Student: One residue stands out at this target's binding site: a histidine, the only one there, among mostly greasy neighbours. The target is an FHA domain-containing protein from Bacteroidales, possibly just one domain of it, and the binder is a nanobody. I number each chain sequentially from its first residue.
Target sequence: MKLLKIGSSSSSNIVLNSEFVSSHHAEILLLDSGEIILEDKNSTNGTFVGGKKITPNKEVTLNSAAF
Starting binder sequence: DVQLVESGGGLVQPGGSLRLSCAYSGSTSRDFDIDWYRQAPGKERELVAGIGIRADGSADSTNYADSVKGRFTISRDSAKNTVYLQMNSLKPEDTAVYYCNARLSLGVISFQYWGQGTQVTVSS

Backbone model:
């Protein structure tokens, strides 16, 4: 499995340079099964799936076609 | 850096006009949306107008709330990375803080950025 960090920090795996994106905004865990686990890390502006804001600090399982 | 900077708010009399600007910075090879929202005191934030920007260079798409159709126009100057909201025939009920919002998508996952807001006051 691989962990991908999403945020404004230059150390993120996916860097979104904006003052409105948290330095550690979200994480994606790519499982060996091909499933994707997304977690919002209590970001300021939130993370959205299918237009719906996900609950902070709660894992959301997505299939690989979602990405 | 990706940033949203709103400007152009102010005090105007009923029937007047203002143009709001939303400067976005940074670069992206992805489709994104720039939307204007507004929030009046004691009310929920509501969508006013949006513009969808296509990475492939195809024509922008636009949409409007029913309450502003025919009075407000959203447009973009791609050379300046700026989205405009031209507000004509302003009414006291248009008084609100106006926010610019950017949305970037990675498949079904999306990220939103909010500007700080600019005050529009329509009063005699």
């Amino acid at each position: 499995m691989k962990l991908l960090k999403i945020g404004s920090s230059s150390s993120s795996n996916i860097v979104l340079n904006s003052e409105f994106v948290s330095s550690h905004h979200a994480e994606i865990l790519l499982l060996d099964s091909g499933e994707i686990i997304l977690e919002d890390k209590n970001s300021t502006n939130g993370t959205f799936v299918g237009g719906k804001k996900i609950t902070p600090n709660k894992e959301v399982t997505l299939n690989s076609a979602a990405f | 850096d990706v940033q949203l900077v709103e400007s152009g708010g102010g005090l105007v009399q009923p029937g007047g006009s203002l143009r709001l600007s939303c400067a976005y910075s940074g670069s992206t090879s992805r489709d994104f949306d720039i939307d204007w929202y507004r929030q009046a005191p004691g009310k929920e934030r509501e969508l006013v107008a949006g513009i969808g920007i296509r990475a492939d260079g195809s024509a922008d798409s636009t949409n409007y709330a029913d309450s502003v159709k025919g009075r407000f126009t959203i447009s973009r100057d791609s050379a300046k990375n700026t989205v405009y909201l031209q507000m004509n025939s302003l009414k006291p009920e248009d008084t609100a803080v106006y926010y610019c919002n950017a949305r970037l998508s990675l498949g079904v996952i999306s990220f939103q950025y909010w500007g700080q807001g600019t005050q529009v006051t329509v009063s005699s």
What touches that histidine?

Tutor: It is the target's His25, and the binder's Phe111 rests against it, as well as against the target's Ile6 and Leu16. Phe111 belongs to CDR3, the loop that makes most of the starting interface. Nearby in CDR3, Leu106 meets the target's Phe67, Ile109 sits among Leu38, Leu62 and Phe67, and Val108 lies on Ala66. Val108 also shares backbone hydrogen bonds with Gly50 and Ala66, and Ser110 shares one with Phe48. Gln112 covers Phe48 as well. FHA domains are best known for recognising phosphothreonine. Structures and outcomes here are all computed, so experiments might show different effects on binding.

Student: The first trial changes two CDR3 neighbours, Ile109→Tyr/Ser110→Gln. How does the pair compare with the parent, which is still the starting design?

Tutor: It is expected to reduce affinity, so the parent stays. Ile109 had been filling a greasy patch formed by the target's Leu38, Leu62 and Phe67, while Ser110 contributed its backbone bond to Phe48. The model gives no trustworthy placement for the new side chains. Tyrosine is larger and more polar than isoleucine, which may suit that patch poorly, but the trial can't separate the two edits.

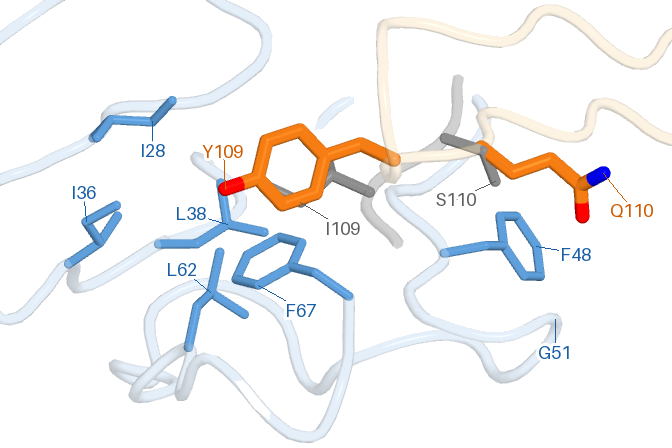
Close-up of Ile109→Tyr and Ser110→Gln near the target's Leu38, Phe48, Leu62 and Phe67, with the old side chains gray, the new ones orange and the target's residues blue. Only one of the repeated predictions is pictured each time, with dashes for its possible hydrogen bonds; a bond that most other predictions lack is treated as absent in the text.

Student: Next come three CDR3 edits together: Leu106→Ser/Ser110→Tyr/Gln112→Leu.

Tutor: Affinity is again expected to fall, and the parent is kept. Before the edits, Leu106 lay against the target's Phe67 and Gln112 against its Phe48, with Ser110 bonded through its backbone to Phe48. None of the replacements has a position worth reading. Serine is smaller and more polar than leucine, so a weaker grip on Phe67 is one possible reason; the other two edits could matter as much.

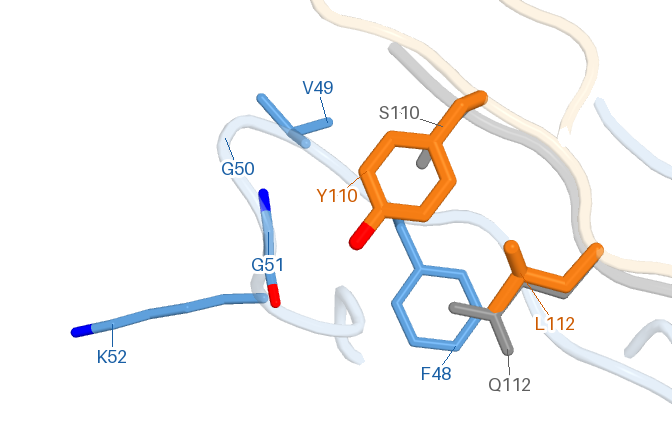
Close-up of Ser110→Tyr and Gln112→Leu near the target's Phe48, Val49 and Gly50.

Student: Now an edit in CDR1 joins one at the end of CDR3: Arg30→Ile/Tyr113→Gln. What does the model say?

Tutor: This pair is expected to enhance affinity, and both edits are carried into the parent. Arg30 had no steady contact with the target, whereas Ile30 settles against the target's Leu16 and Ser18. Tyr113 only grazed Phe20 and Asn45; Gln113 now rests on Asn45. The binder's Ser29 also gains contact with Asn17. A greasy side chain beside Leu16 is a sensible inferred reason, though the two edits share the credit.

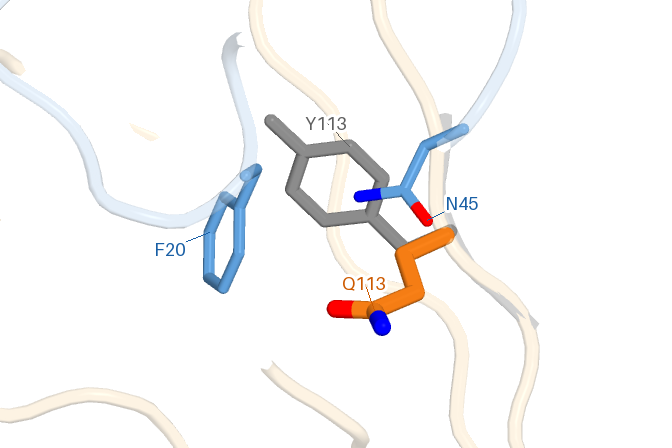
Close-up of Tyr113→Gln near the target's Phe20 and Asn45, with the old binder laid onto the new pose.

Student: With Ile30 and Gln113 in the parent, consider a single edit in the middle of CDR3, Val108→Tyr.

Tutor: Expect reduced affinity; the parent is unchanged. Val108 lies on the target's Ala66 and shares a backbone hydrogen bond with Gly50. Where Tyr108 would go is unclear from the model. Size is the likely problem: tyrosine is much bulkier than valine, and this spot already holds a close contact. Because the edit is alone, the loss belongs to it.

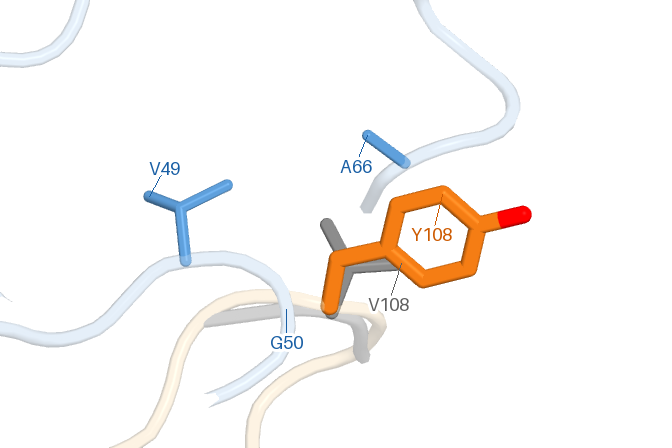
Close-up of Val108→Tyr near the target's Val49, Gly50 and Ala66.

Student: The following trial spans both loops: Thr28→Tyr in CDR1, with Gln112→Arg/Gln113→Tyr in CDR3. The last of these restores the starting residue.

Tutor: The combination is expected to reduce affinity by a large margin, so nothing is carried forward. In the parent, Thr28 touches the target's Ser18, Gln112 touches Phe48 and Gln113 touches Asn45. All three contacts become uncertain. Arginine brings a positive charge to the side of Phe48, which may be unhelpful, but no single edit can be blamed from this trial.

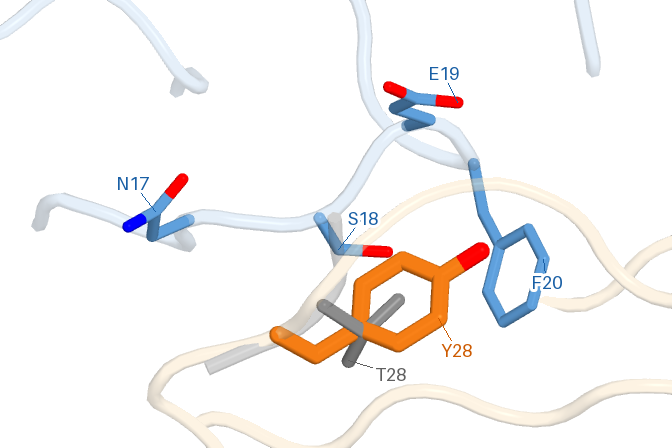
Close-up of Thr28→Tyr near the target's Asn17, Ser18, Glu19 and Phe20, with the variant laid onto the earlier design's pose.

Student: Two adjacent CDR1 edits follow: Ser27→Val/Thr28→His.

Tutor: A large drop in affinity is expected, and the parent stands. Ser27 makes only slight contact with the target's Asn17 and Glu19, while Thr28 sits on Ser18. The variant's pose is too uncertain to show what Val27 or His28 does instead. As a pair, they leave open which one causes the trouble.

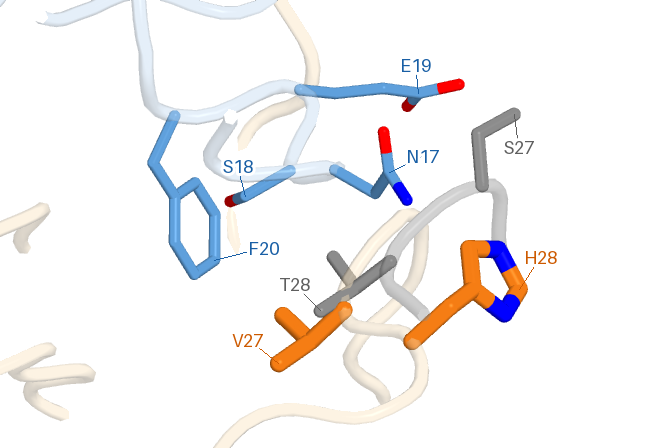
Close-up of Ser27→Val and Thr28→His near the target's Asn17, Ser18, Glu19 and Phe20.

Student: Then let's take Ser27→Val by itself, with Thr28 left in place.

Tutor: On its own it is still expected to reduce affinity, though not by as much as the pair, and the parent keeps Ser27. The old contacts with Asn17 and Glu19 were slight, and no reliable new ones can be read. Valine can't hydrogen-bond through its side chain as serine can, which may count against it beside this polar stretch of the target. So Val27 is harmful by itself in the model, whatever His28 adds.

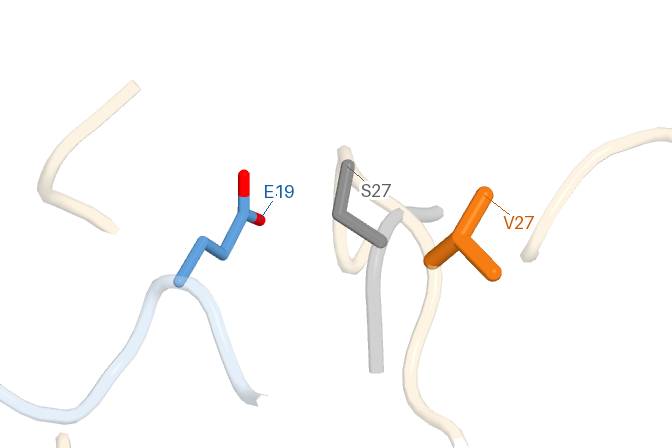
Close-up of Ser27→Val near the target's Glu19.

Student: Another mixed set: Thr28→Tyr/Ser29→Gln in CDR1, plus Leu104→Ile in CDR3.

Tutor: Affinity is expected to stay about the same, so the parent is not replaced. Tyr28 keeps the contact with the target's Ser18 and adds Phe20. Gln29 still touches Asn17 but loses the hydrogen bonds that Ser29 made there, through both backbone and side chain. Ile104 stays on Phe20, as Leu104 did, while the binder's Phe32 lets go of it. Gains and losses may roughly cancel. Tyr28 is evidently tolerated in this company, so it need not be what sank the earlier trial containing it.

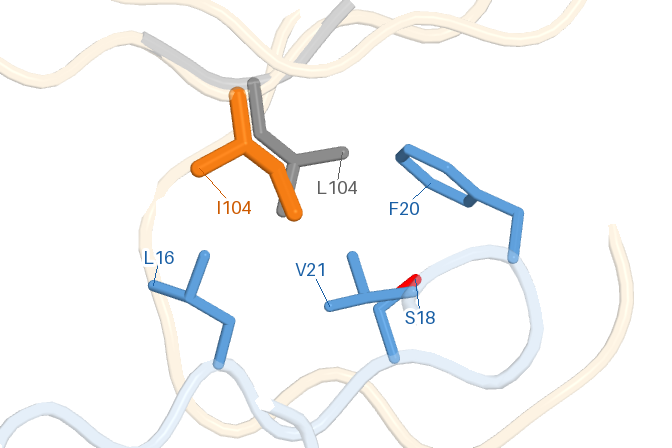
Close-up of Leu104→Ile near the target's Leu16, Ser18, Phe20 and Val21.

Student: Back to a residue the parent gained earlier. What about Ile30→Phe in CDR1?

Tutor: It is expected to reduce affinity strongly, and Ile30 remains. Isoleucine sits against the target's Leu16 and Ser18; the model can't place phenylalanine there with confidence. Both side chains are greasy, so size is the more likely issue: phenylalanine is larger and may not fit the space that isoleucine fills.

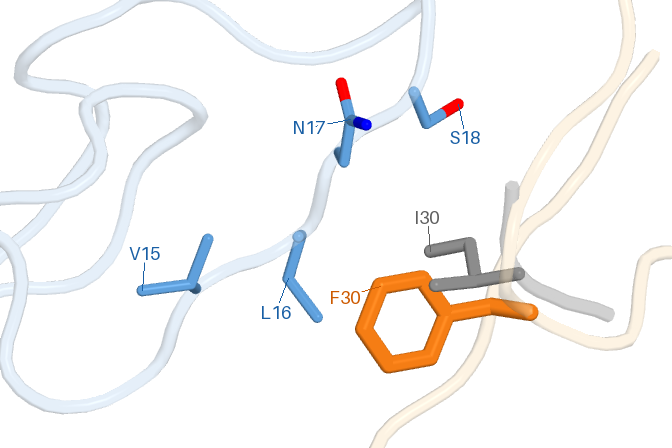
Close-up of Ile30→Phe near the target's Val15, Leu16, Asn17 and Ser18.

Student: And its neighbour, with Ser29→Pro as the only edit?

Tutor: Much lower affinity is expected, and the parent holds on to Ser29. That serine is tied to the target's Asn17 by hydrogen bonds from its backbone and its side chain, and none of them can be relied on with proline. A proline side chain can't hydrogen-bond, whereas serine's can, as can that of glutamine, which was tolerated here in a group. That difference in polarity is a plausible reason.

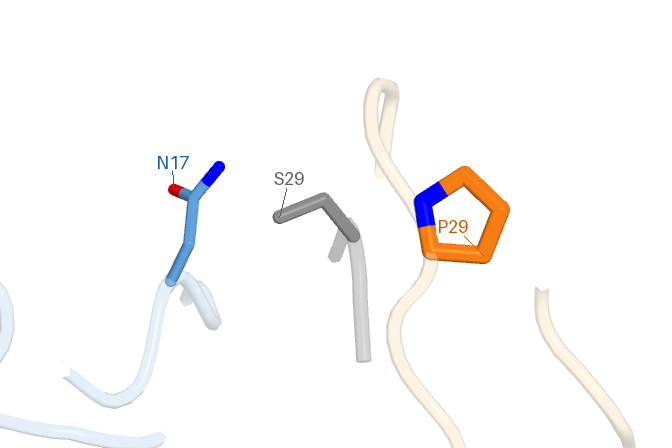
Close-up of Ser29→Pro near the target's Asn17.

Student: Three CDR3 positions change at once in the next trial: Leu104→Phe/Val108→Ile/Gln112→Phe.

Tutor: This set is expected to reduce affinity by a wide margin; the parent carries on unchanged. The residues replaced were touching the target's Phe20, Ala66 and Phe48 respectively, and Val108 also had its backbone bond to Gly50. Every replacement is greasy and at least as large as what it replaces, so crowding is possible. The pose is too doubtful to confirm it or to single out an edit.

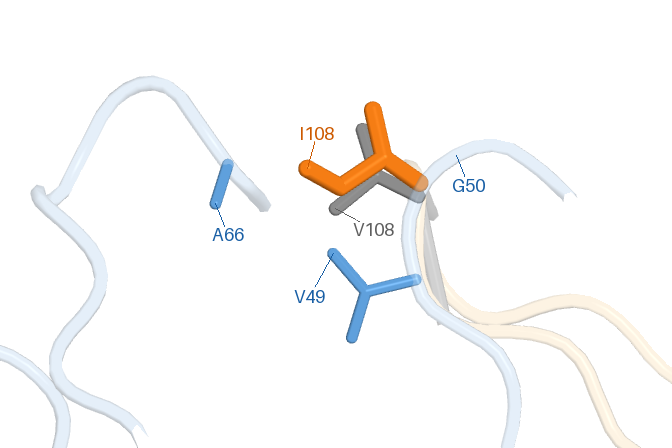
Close-up of Val108→Ile near the target's Val49, Gly50 and Ala66.

Student: Histidine returns at position 28, this time beside Ser27: Thr28→His/Asp33→Thr in CDR1, with Ser110→Ile in CDR3.

Tutor: Together they are expected to enhance affinity, and all three join the parent. His28 touches the target's Ser18, Glu19 and Phe20, and its side chain hydrogen-bonds to Ser18 and to the backbone of Glu19. Ile110 keeps the backbone bond to Phe48 and now covers that residue too. Residue 33 has no steady contact before or after, and Val108 loses its bond to Gly50. More contact from His28 and Ile110 is the natural inference, but their shares are unknown.

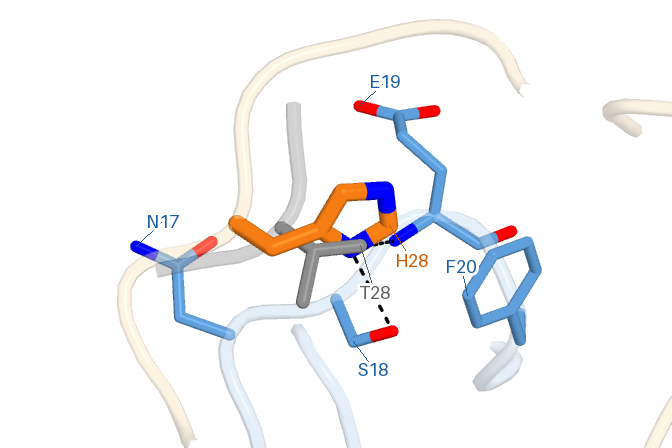
Close-up of Thr28→His near the target's Asn17, Ser18, Glu19 and Phe20.

Student: On that new parent, what of Ser29→His in CDR1 with Ala102→Leu in CDR3?

Tutor: The forecast is a large loss of affinity, so neither edit is kept. Ser29 was hydrogen-bonded to the target's Asn17, and Ala102 was lying on Phe20. No dependable contacts replace them. Both new side chains are much larger than the old ones, which may crowd the site, yet the trial doesn't say which matters more.

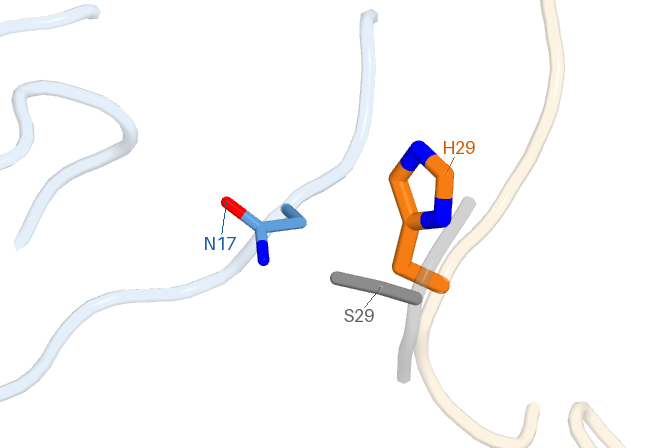
Close-up of Ser29→His near the target's Asn17.

Student: The next three are Ser27→Gly in CDR1 and Leu106→Glu/Phe111→Leu in CDR3. The last one touches on our histidine.

Tutor: Affinity is expected to fall sharply, and the parent is retained. Ser27 barely reached the target's Glu19, but Leu106 was resting on Ile14 and Phe67, and Phe111 on Ile6, Leu16, Val21 and His25. None of these contacts can be trusted in the variant. A negative charge from Glu106 among greasy residues is a likely contributor, though the other edits can't be cleared.

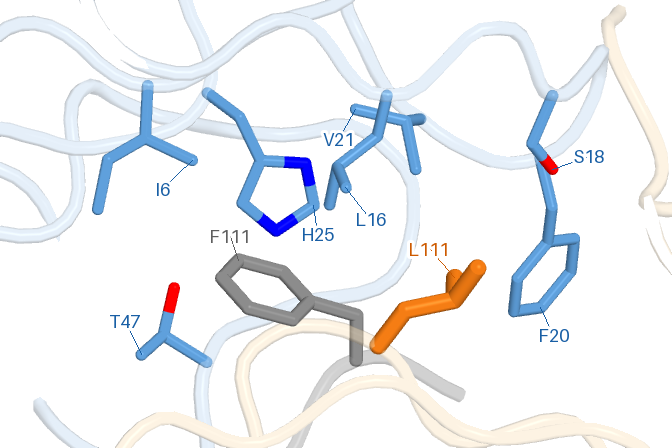
Close-up of Phe111→Leu near the target's Ile6, Leu16, Val21 and His25.

Student: Another CDR3 trio: Ala102→Asn/Gly107→Leu/Ile110→Val.

Tutor: The trio is expected to reduce affinity, leaving the parent as it was. Here the new contacts are readable. Asn102 stays on the target's Phe20, Leu107 reaches Phe67 where Gly107 only brushed Ala66, and Val110 keeps both the contact and the backbone bond with Phe48. Elsewhere, His28 loses its contact with Glu19 and its bond to that residue's backbone, while Ser29 trades one hydrogen bond with Asn17 for another. These mixed changes don't clearly explain the result.

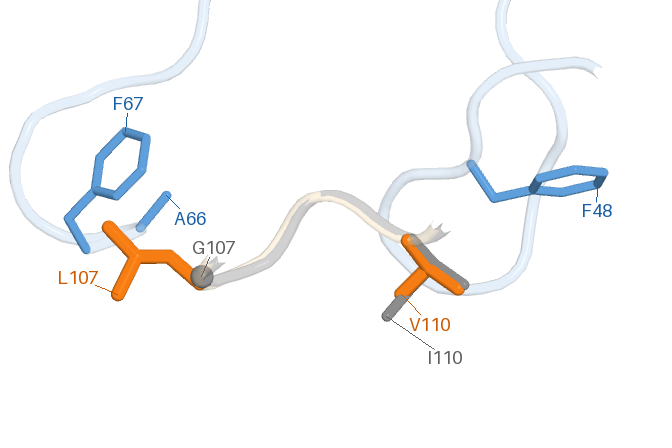
Close-up of Ile110→Val and Gly107→Leu near the target's Phe48, Ala66 and Phe67.

Student: Ser27→Val comes round again, alone, but now His28 is already in the parent.

Tutor: It is expected to reduce affinity greatly, a larger drop than the same edit gave on the earlier parent. Ser27 stays. Its only contact was a faint one with the target's Glu19, so the contacts account for little of the loss. Valine's lack of a polar group remains a possible reason.

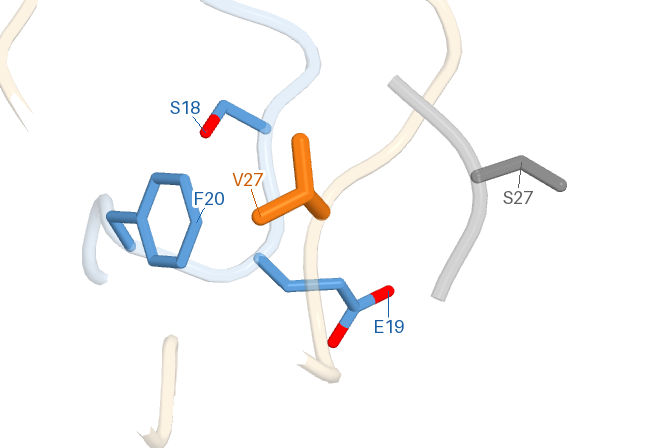
Close-up of Ser27→Val near the target's Ser18, Glu19 and Phe20, with the variant laid onto the earlier design's pose.

Student: And Leu104→Ile, previously seen only in a group, now as a single CDR3 edit?

Tutor: Alone, it is expected to enhance affinity, and Ile104 enters the parent. Leu104 had only light contact with the target's Leu16, Ser18 and Val21; Ile104 rests on Phe20. In CDR1, Ser27 gains backbone hydrogen bonds to Glu19 and Ile30 gains contact with Asn17. Against that, His28 loses its bond to the backbone of Glu19, and Gln113 leaves Phe20. Firmer greasy contact with Phe20 is a reasonable inference for the gain.

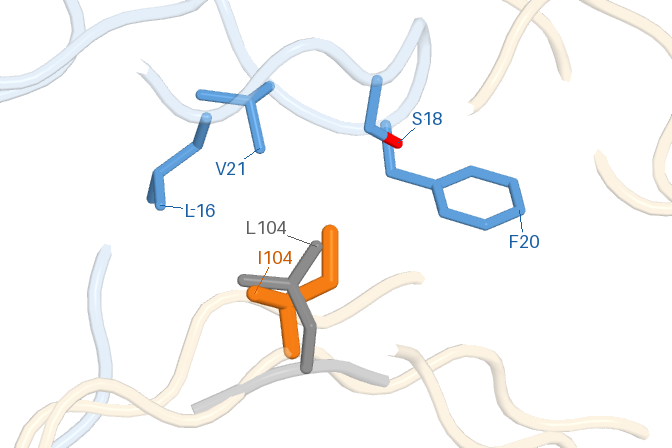
Close-up of Leu104→Ile near the target's Leu16, Ser18, Phe20 and Val21.

Student: Now Gly26→Pro, at the start of CDR1.

Tutor: The edit is expected to enhance affinity, so Pro26 is carried forward. Gly26 barely met the target's Glu19, and Pro26 has no steady contact at all. Around it, Ser25 gains contact with Glu19, Ser27 a hydrogen bond to Ser18, and His28 a backbone bond with Asn17. Ser27 gives up its backbone bonds to Glu19, and Leu4 its contact with Phe20. Any benefit is therefore probably indirect, and the contacts don't fully explain it.

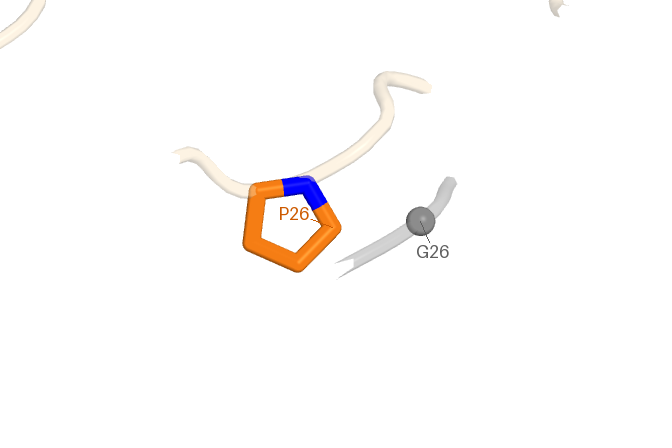
Close-up of Gly26→Pro, with the old binder laid onto the new pose; no target residue is close enough to be drawn.

Student: What if Ile30→Arg puts back the starting residue on this parent?

Tutor: That is expected to reduce affinity, and Ile30 stays. Arg30 still touches the target's Leu16 and even hydrogen-bonds to the backbone of Val15, but His28 loses its backbone bond with Asn17. A positive charge beside Leu16 may cost more than the new bond returns.

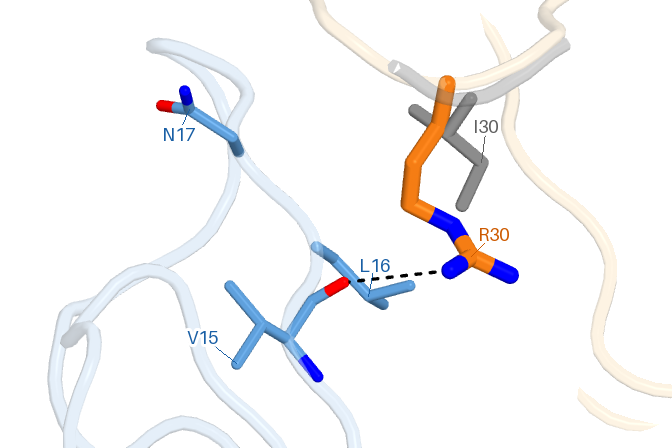
Close-up of Ile30→Arg near the target's Val15, Leu16 and Asn17.

Student: Which design comes out best overall, and how does it differ from the start?

Tutor: The best is the parent with Pro26, His28, Ile30, Thr33, Ile104, Ile110 and Gln113. Compared with the start, it is expected to enhance affinity by a large margin, and its modelled interface is confident.
Final binder sequence: DVQLVESGGGLVQPGGSLRLSCAYSPSHSIDFTIDWYRQAPGKERELVAGIGIRADGSADSTNYADSVKGRFTISRDSAKNTVYLQMNSLKPEDTAVYYCNARISLGVIIFQQWGQGTQVTVSS

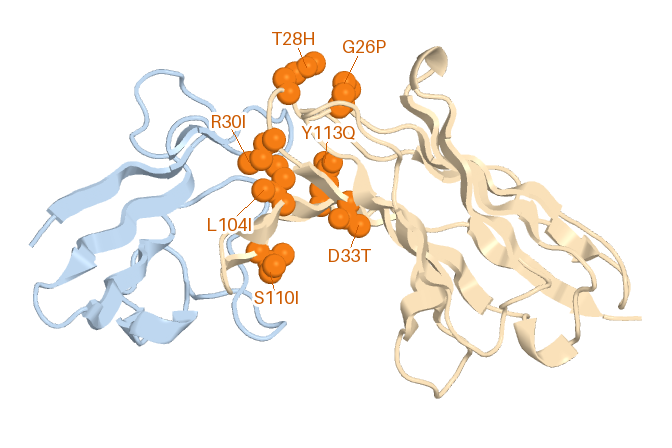
The whole final complex, with the target pale blue, the binder pale orange, and the side chains that differ from the start shown as orange spheres.

Student: What, then, does this target want from a binder?

Tutor: The predictions favor a greasy CDR3 core. Leu106 covers the target's Ile14 and Phe67, Ile109 covers Leu38, Leu62 and Phe67, and Phe111 covers Ile6, Leu16 and His25. Replacements at these three appear only in losing groups, so keeping them is prudent rather than proven. Val108 should stay modest in size, since tyrosine alone hurts. Ile104 suits Phe20, and Ile110 suits Phe48, though its gain came with other edits. Gln112 is best left alone: leucine, arginine and phenylalanine all sat in losing groups. Gln113, facing Phe20 and Asn45, came in with a winning pair.

In CDR1, the target's polar loop favors a small polar Ser27, because valine loses on two parents. Ser29 is also worth keeping: proline hurts, while glutamine was neutral only in a group. His28 looks useful beside Ser27, with its credit shared. Position 30 wants isoleucine, neither the larger phenylalanine nor the charged arginine. Pro26 helps without touching the target. Above all, avoid charge or extra bulk where a greasy side chain already fits.